A nanobody and an archaeal GRAM domain, substitution by substitution

Our target is a GRAM domain-containing protein from Archaea, possibly just one domain of it: MAKEVQKDPVLGEIKGKMPLYKNGLDMSGDIILCEEGLIVRAEGNTLKVPFRYVQMLEKASDMPLGKVGVEFEAYDQMGEKHYFSFGMSEQHFKTLKKAIGK

Our starting binder is a nanobody of 120 residues: DVQLVESGGGLVQAGGSLGLSCAASGTDFELGLFGWYRQAPGKQREMVATSDNGIPANYADSAKGRFTISRDNAKNTVYLQMNSLKPEDTAVYYCNYLDLSNRGDAERYWGQGTQVTVSS

Backbone model:
């Protein structure tokens, strides 16, 4: 059987899933990286965010075990701005930064 | 400079229809998020509808099924078609542009508004 490509109707092909953490090692959500944007599931919210809507993605701290603290800010499609603070692997942070285009 | 000029407001009877226009200048019309908002006396301004290229329009629950946002990229103009109007739709309607062209420096711009009054 050929492998099925998973897609979001708005954001396109799903490229990967990046776990998010709080308080060090506790899983608190994820980011699904898509062809045209992100699906962010954090702090009880699910947002579909085209890359253009991302306002901030910055490393705020170093964390143990190869993780970094991250500040994330983006608009949703209704024009509301959302703020998230979370941990993620440094490798995932670099991948995400590259995908957003800075 | 960004300028947004609304037109098309007025007095209309309940059950009627009205079309609003927002002429935009100084915008990156194809890269920004446009929206219609409204504010009734004594109430906070609320979103009615939003539009961005390549993304389905979003509507407040109060507008869904009655209002349609659309755009004409050649004229840099955003429209709101309002059908089945109710007295509760009485408000000043504002065009809004969210300039997303500069990451981290997004700016929101408002027009002066156009009054819509729906009589019973």
């Amino acid at each position: 059987m050929a492998k099925e490509v998973q897609k979001d109707p708005v954001l396109g092909e799903i490229k990967g899933k990046m776990p998010l953490y709080k308080n060090g090692l506790d899983m608190s959500g994820d980011i699904i990286l898509c062809e045209e944007g992100l699906i962010v599931r954090a702090e009880g919210n699910t947002l579909k965010v085209p890359f253009r809507y991302v306002q901030m993605l910055e490393k705020a701290s170093d964390m143990p075990l190869g993780k970094v603290g991250v500040e994330f800010e983006a608009y949703d499609q209704m024009g509301e701005k959302h703020y998230f603070s979370f941990g993620m692997s440094e490798q995932h942070f670099k991948t995400l930064k590259k995908a957003i285009g800075k | 400079d960004v300028q947004l000029v609304e037109s098309g407001g007025g007095l209309v009877q309940a059950g009627g229809s009205l079309g609003l226009s927002c002429a935009a200048s100084g915008t990156d019309f194809e890269l920004g998020l446009f929206g219609w908002y409204r504010q009734a006396p004594g109430k906070q301004r609320e979103m009615v509808a939003t539009s961005d290229n390549g993304i389905p329009a979003n509507y407040a629950d109060s507008a869904k099924g009655r209002f349609t946002i659309s755009r004409d990229n050649a004229k840099n103009t955003v429209y709101l078609q309002m059908n089945s109007l109710k007295p509760e739709d009485t408000a000043v309607y504002y065009c809004n542009y969210l300039d997303l062209s500069n990451r981290g420096d997004a700016e929101r711009y408002w027009g002066q508004g156009t009054q819509v009054t729906v009589s019973s």

The site takes in the target's Pro50 to Gln55, which includes a short helical stretch, and Tyr75 to Gly79, where strand gives way to loop. Val10, Leu11, Glu36 and Ile100 lie alongside. Every structure and outcome here is computed, with each design judged at its modelled interface, and nothing is measured. We number each chain sequentially, without an antibody numbering scheme.

At the outset, the binder's Asp52, in CDR2, forms a salt bridge with the target's Arg52 and a hydrogen bond with Tyr53. Its Met47, Thr50 and Asn58 gather around the target's Met78, while CDR3 lies across Tyr53, Gln55 and Tyr75. Each design is made from the best design so far and compared with it.

We begin in CDR3 with D105V, which probably binds the target about as well as the starting design. The binder's Asp105 only grazes the target's Gln55, and valine does the same. Trading a charge for a small hydrophobic group seems to matter little with so little contact, and we keep the starting design.

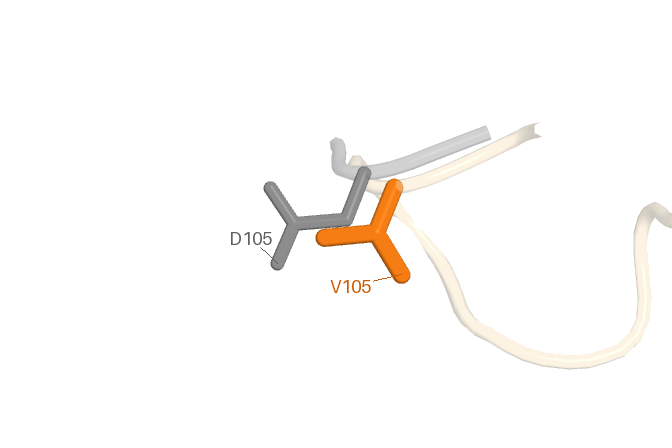
D105V, with no target residue near enough to draw; in the close-ups, old side chains are gray, new ones orange and target residues blue. The close-ups each come from a single predicted structure, whose polar contacts are dashed; the text counts only contacts that most of the models share.

Now take D105Y. This binder is predicted to bind about as strongly as the starting design. Despite its size, tyrosine also just brushes the target's Gln55, and the binder's Arg103 stops packing against the target's Ile100. The ring apparently finds no surface to rest on, so the aspartate stays.

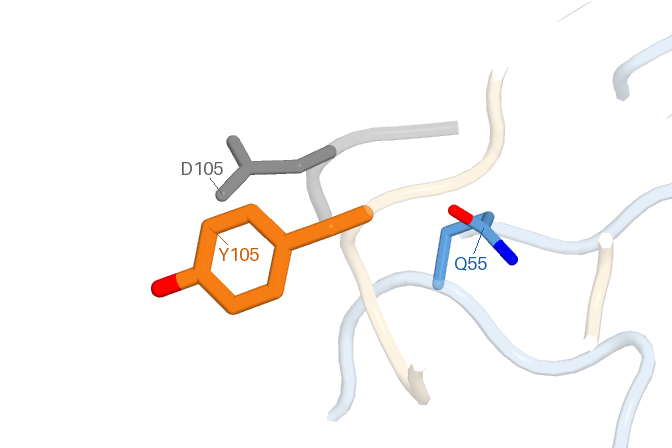
D105Y beside the target's Gln55.

For L100N, also in CDR3, the prediction is a large loss of binding. The binder's Leu100 packs against the target's Tyr53 and Tyr75, whereas with asparagine the complex has no reliable modelled arrangement. We can't inspect new contacts, but a polar amide is plausibly a poor substitute for a hydrophobic group against aromatic rings. We keep the leucine.

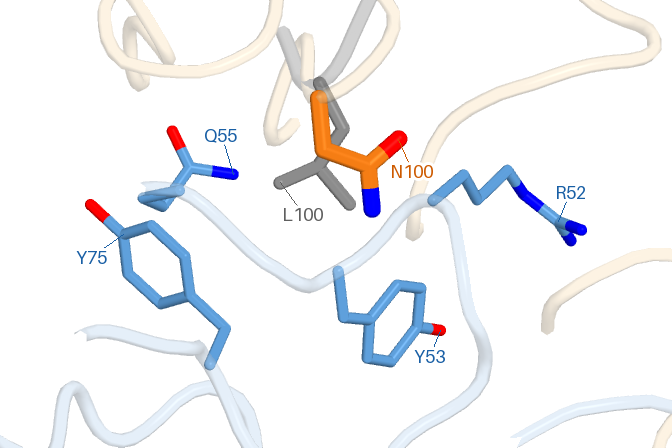
L100N with the target's Arg52, Tyr53, Gln55 and Tyr75.

The A106H variant probably binds the target worse. The binder's Ala106, in CDR3, packs on the target's Tyr75 and hydrogen-bonds through its backbone to Gln55. Histidine loses both interactions and only skims those residues. The likely reason is that a small side chain lets this backbone come close, so alanine stays.

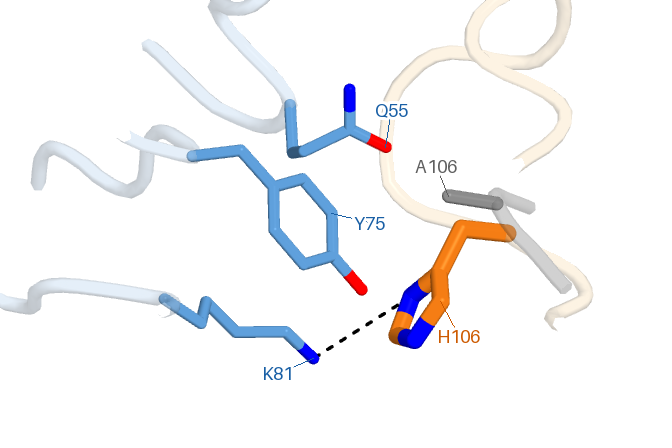
A106H with the target's Gln55, Tyr75 and Lys81.

Next we evaluate L100F, which is predicted to bind more strongly than the starting design. Phenylalanine keeps leucine's packing on the target's Tyr53 and Tyr75 and also reaches Arg52. Elsewhere, the binder's Ile55 gains packing on the target's Pro50, while its Arg103 loses packing on the target's Ile100. A broad, nonpolar ring seems to cover this patch more fully, which fits the asparagine result too. This becomes the best design so far.

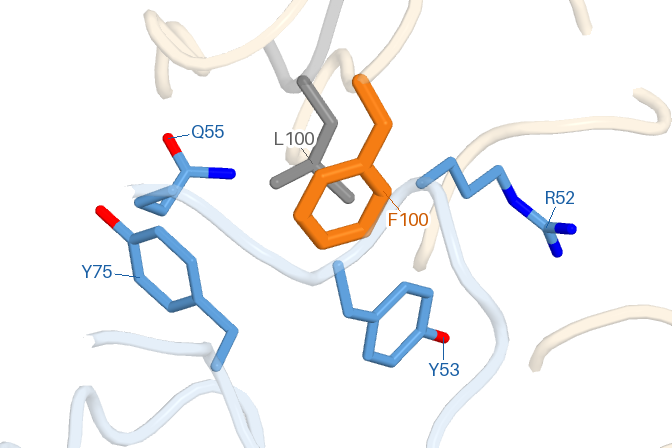
L100F with the target's Arg52, Tyr53, Gln55 and Tyr75.

For N58D, in CDR2, the computed result is a loss of binding. In the best design so far, the binder's Asn58 packs against the target's Gln77 and Met78. Aspartate hardly reaches either, although the binder's Ile55 picks up the target's Val10. The two side chains have much the same shape, so the charge is the likely problem, being costly to bury beside methionine. We keep asparagine.

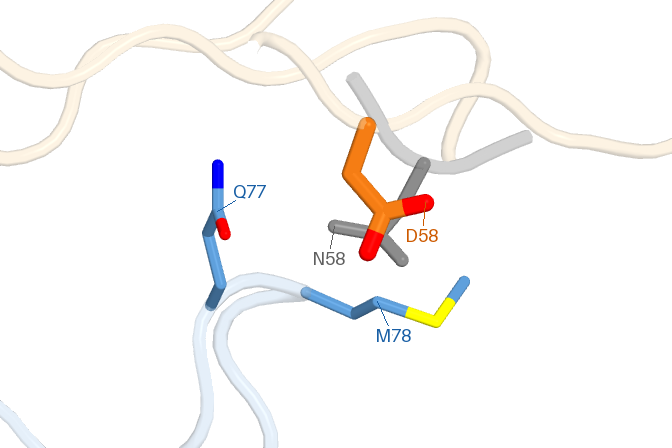
N58D beside the target's Gln77 and Met78.

Back in CDR3, the G104Q variant probably binds about equally well. The binder's Gly104 now makes only glancing contact with the target's Gln55, and glutamine merely brushes Gln55 and Lys102. The binder's Arg103 gains hydrogen bonds to the target's Gln55 and the backbone of Ile100, with no evident benefit. There seems to be room for a side chain here, but we stay with glycine.

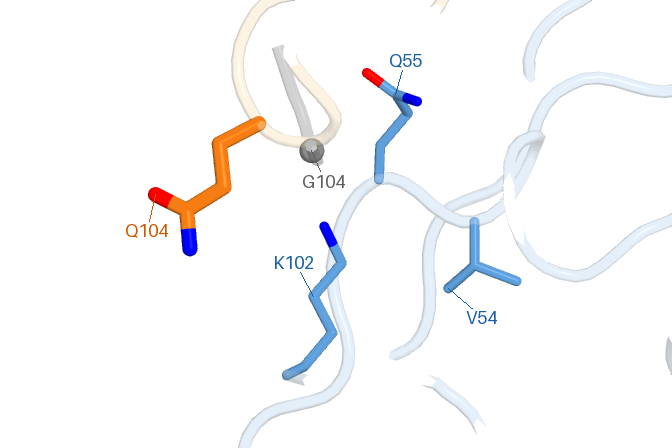
G104Q with the target's Val54, Gln55 and Lys102.

Now consider G54D in CDR2 together with R108M in CDR3. This binder is expected to bind about as strongly as the best design so far. The binder's Gly54 scarcely meets the target's Val10, while the new aspartate forms a salt bridge with Arg52. Methionine, however, gives up the hydrogen bond from the binder's Arg108 to the target's Gly79 backbone. The binder's Ile55 also gains packing on Val10, and its Arg103 bonds to the target's Ile100 backbone. Gains and losses may cancel, or both substitutions may matter little. Neither is carried forward.

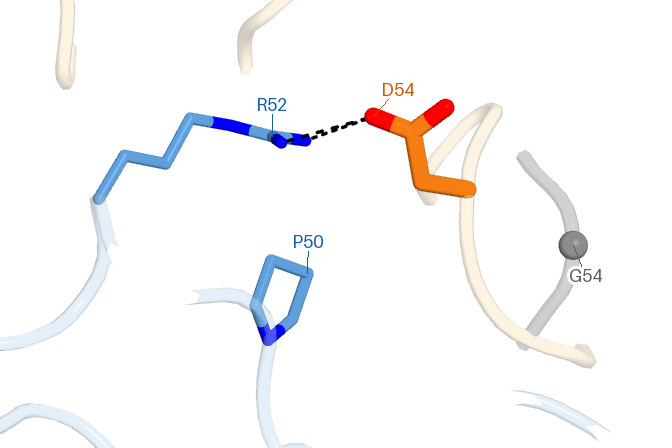
G54D with the target's Pro50 and Arg52.

For D105N, the prediction is a gain in binding. Where aspartate only grazes the target's Gln55, the binder's Asn105 hydrogen-bonds to it through its own backbone. The binder's Arg103 also bonds to the target's Ile100 backbone. Removing the charge is unlikely to be the whole story, since valine and tyrosine do that without a gain, albeit before L100F. Asparagine may help the loop settle against Gln55. The best design so far now carries L100F and D105N.

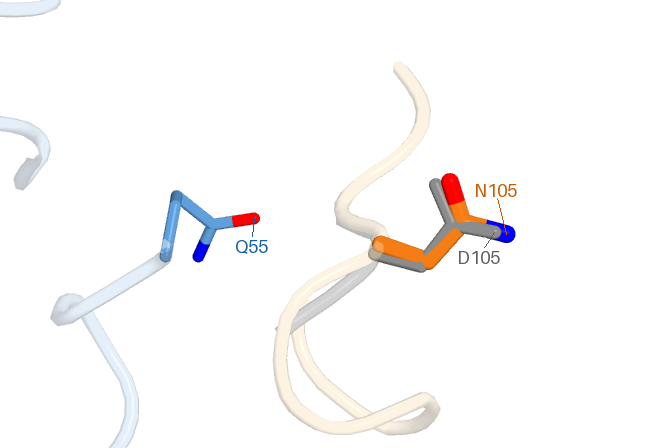
D105N beside the target's Gln55.

Moving to CDR1, the L33V variant probably binds far worse. The binder's Leu33 lightly touches the target's Tyr53 and the stretch from Asp76 to Gly79, and with valine no dependable model of the complex emerges. Such light contacts don't explain so large a loss. Perhaps leucine fills a space, or supports neighbouring loops, in a way the shorter, branched valine cannot. Leucine stays.

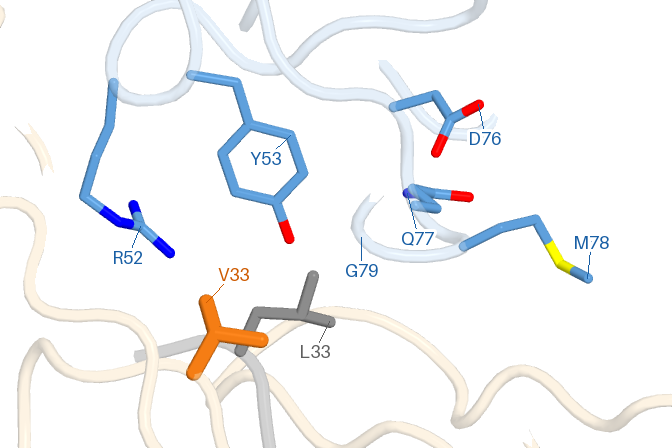
L33V with the target's Arg52, Tyr53, Asp76, Gln77, Met78 and Gly79.

We evaluate I55L in CDR2, and predicted binding matches the best design so far. Both side chains pack on the target's Pro50 and Gln77, and the binder's Asn58 adds a hydrogen bond to the Gln77 backbone. Moving a branch without adding size seems to change little, so we keep isoleucine.

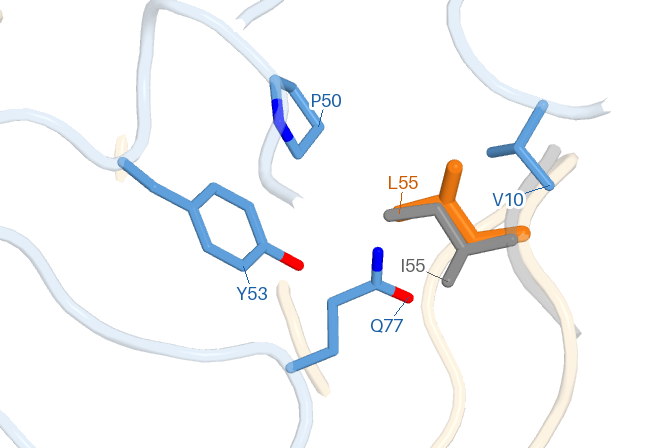
I55L with the target's Val10, Pro50, Tyr53 and Gln77.

For L33N combined with G104S, the computed result is a large loss of binding. The binder's Asn33 replaces leucine's light contacts with a hydrogen bond to the target's Tyr53, while Ser104, much like glycine, stays at the fringe near the target's Gln55. The binder's Asn58 and Arg103 gain hydrogen bonds to the target's Gln77 and Lys102, respectively, but its Asn105 loses the bond to Gln55. Given L33V and G104Q, we might suspect position 33, though this pair cannot settle it. New hydrogen bonds evidently don't guarantee a better design, and we keep neither substitution.

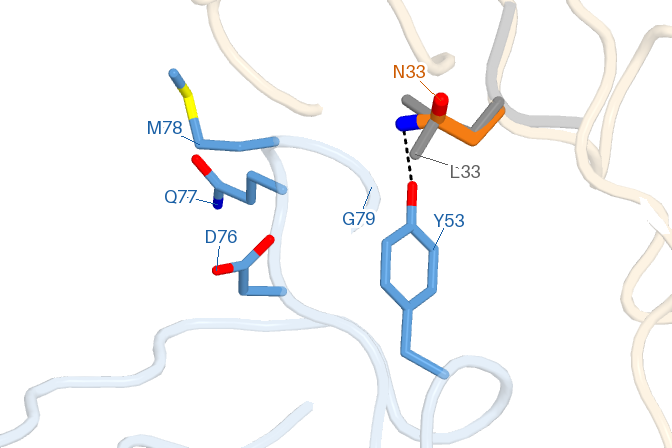
L33N with the target's Tyr53, Asp76, Gln77, Met78 and Gly79.

The D28N variant, in CDR1, probably binds about as well as the best design so far. Neither aspartate nor asparagine makes lasting contact with the target here, which is presumably why removing the charge goes unnoticed. The binder keeps Asp28.

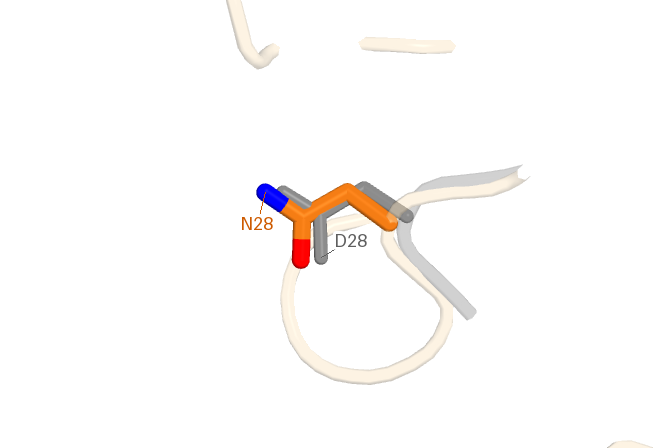
D28N, with no target residue close enough to be drawn.

Now take I55F together with L98I, in CDR3. This binder is predicted to bind more strongly than the best design so far. The binder's Phe55 keeps the packing on the target's Pro50 and Gln77 and extends it to Val10. Its Ile98 retains leucine's contact with the target's Tyr75 and adds Gly79. Both broaden the packing, so this comparison alone cannot divide the credit. We carry both forward, alongside L100F and D105N.

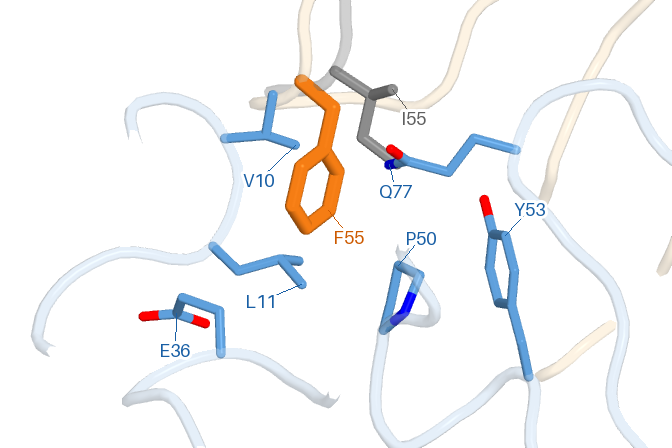
I55F with the target's Val10, Leu11, Glu36, Pro50, Tyr53 and Gln77.

For F55I, which restores isoleucine while leaving the binder's Ile98 in place, the prediction is a loss of binding. Isoleucine packs on the target's Val10 and Gln77 but lets go of Pro50. This isolates a contribution from phenylalanine, whose ring seems to span Val10 and Pro50 more effectively than a smaller aliphatic side chain. Phe55 stays, and the separate effect of L98I remains unknown.

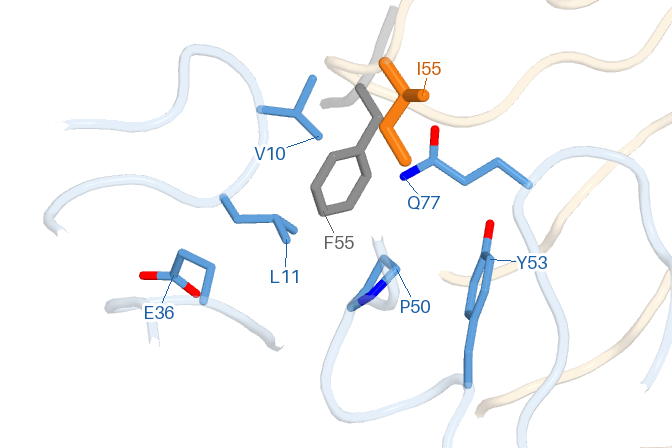
F55I with the target's Val10, Leu11, Glu36, Pro50, Tyr53 and Gln77.

The N105H variant probably binds about equally well. Histidine preserves the hydrogen bond from the binder's backbone to the target's Gln55. That fits the idea that this bond matters, since the aspartate, valine and tyrosine designs all lack it, though the contacts don't reveal why asparagine and histidine permit it. We keep asparagine.

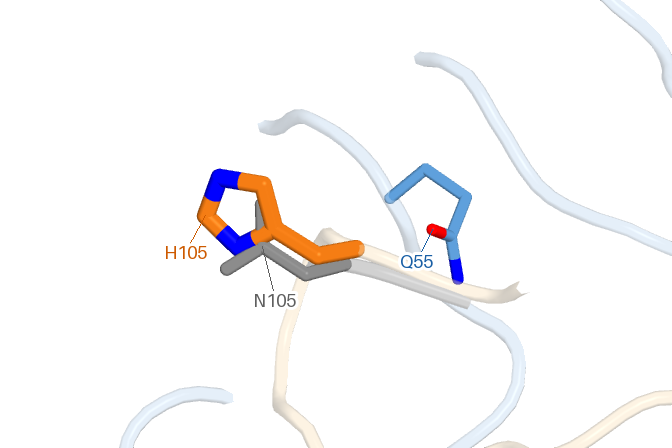
N105H beside the target's Gln55.

The best design overall therefore carries I55F, L98I, L100F and D105N. It is predicted to bind far better than the starting design, and its interface is modelled with confidence. Here is its sequence: DVQLVESGGGLVQAGGSLGLSCAASGTDFELGLFGWYRQAPGKQREMVATSDNGFPANYADSAKGRFTISRDNAKNTVYLQMNSLKPEDTAVYYCNYIDFSNRGNAERYWGQGTQVTVSS

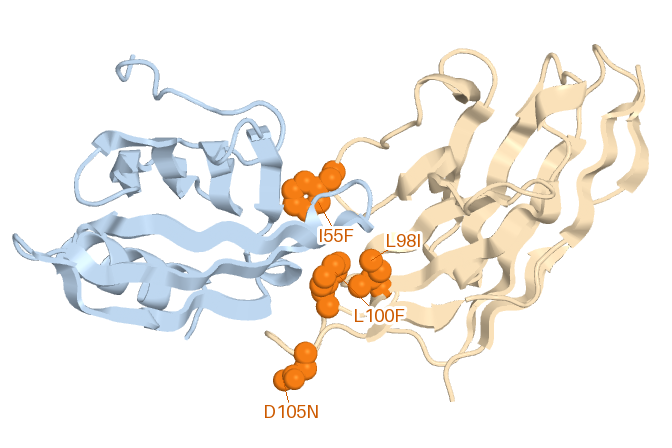
The final complex, with the target pale blue, the binder pale orange and side chains that differ from the start as orange spheres.

So what does this target want from a binder? The predictions favor an aromatic ring at binder position 100, against the target's Arg52, Tyr53 and Tyr75, and another at position 55, across Val10, Pro50 and Gln77. They favor leucine at binder position 33, which ends up packing on the target's Tyr53 and Gln77, and neutral asparagine at 58, beside Gln77 and Met78. Along the target's Gln55, they favor binder backbone hydrogen bonds, with asparagine or histidine at 105 and a small alanine at 106.

The modelled interface also rests on the binder's Asp52 pairing with the target's Arg52, Met47 and Thr50 packing on Met78, Ile98 on Tyr75, and Arg103 and Arg108 bonding to the target's backbone, although none of these is tested alone. Binder positions 28 and 104 each tolerate the one substitution tried there by itself. The predictions argue against a polar amide at binder position 100, a shorter side chain at 33, a negative charge at 58 and extra bulk at 106.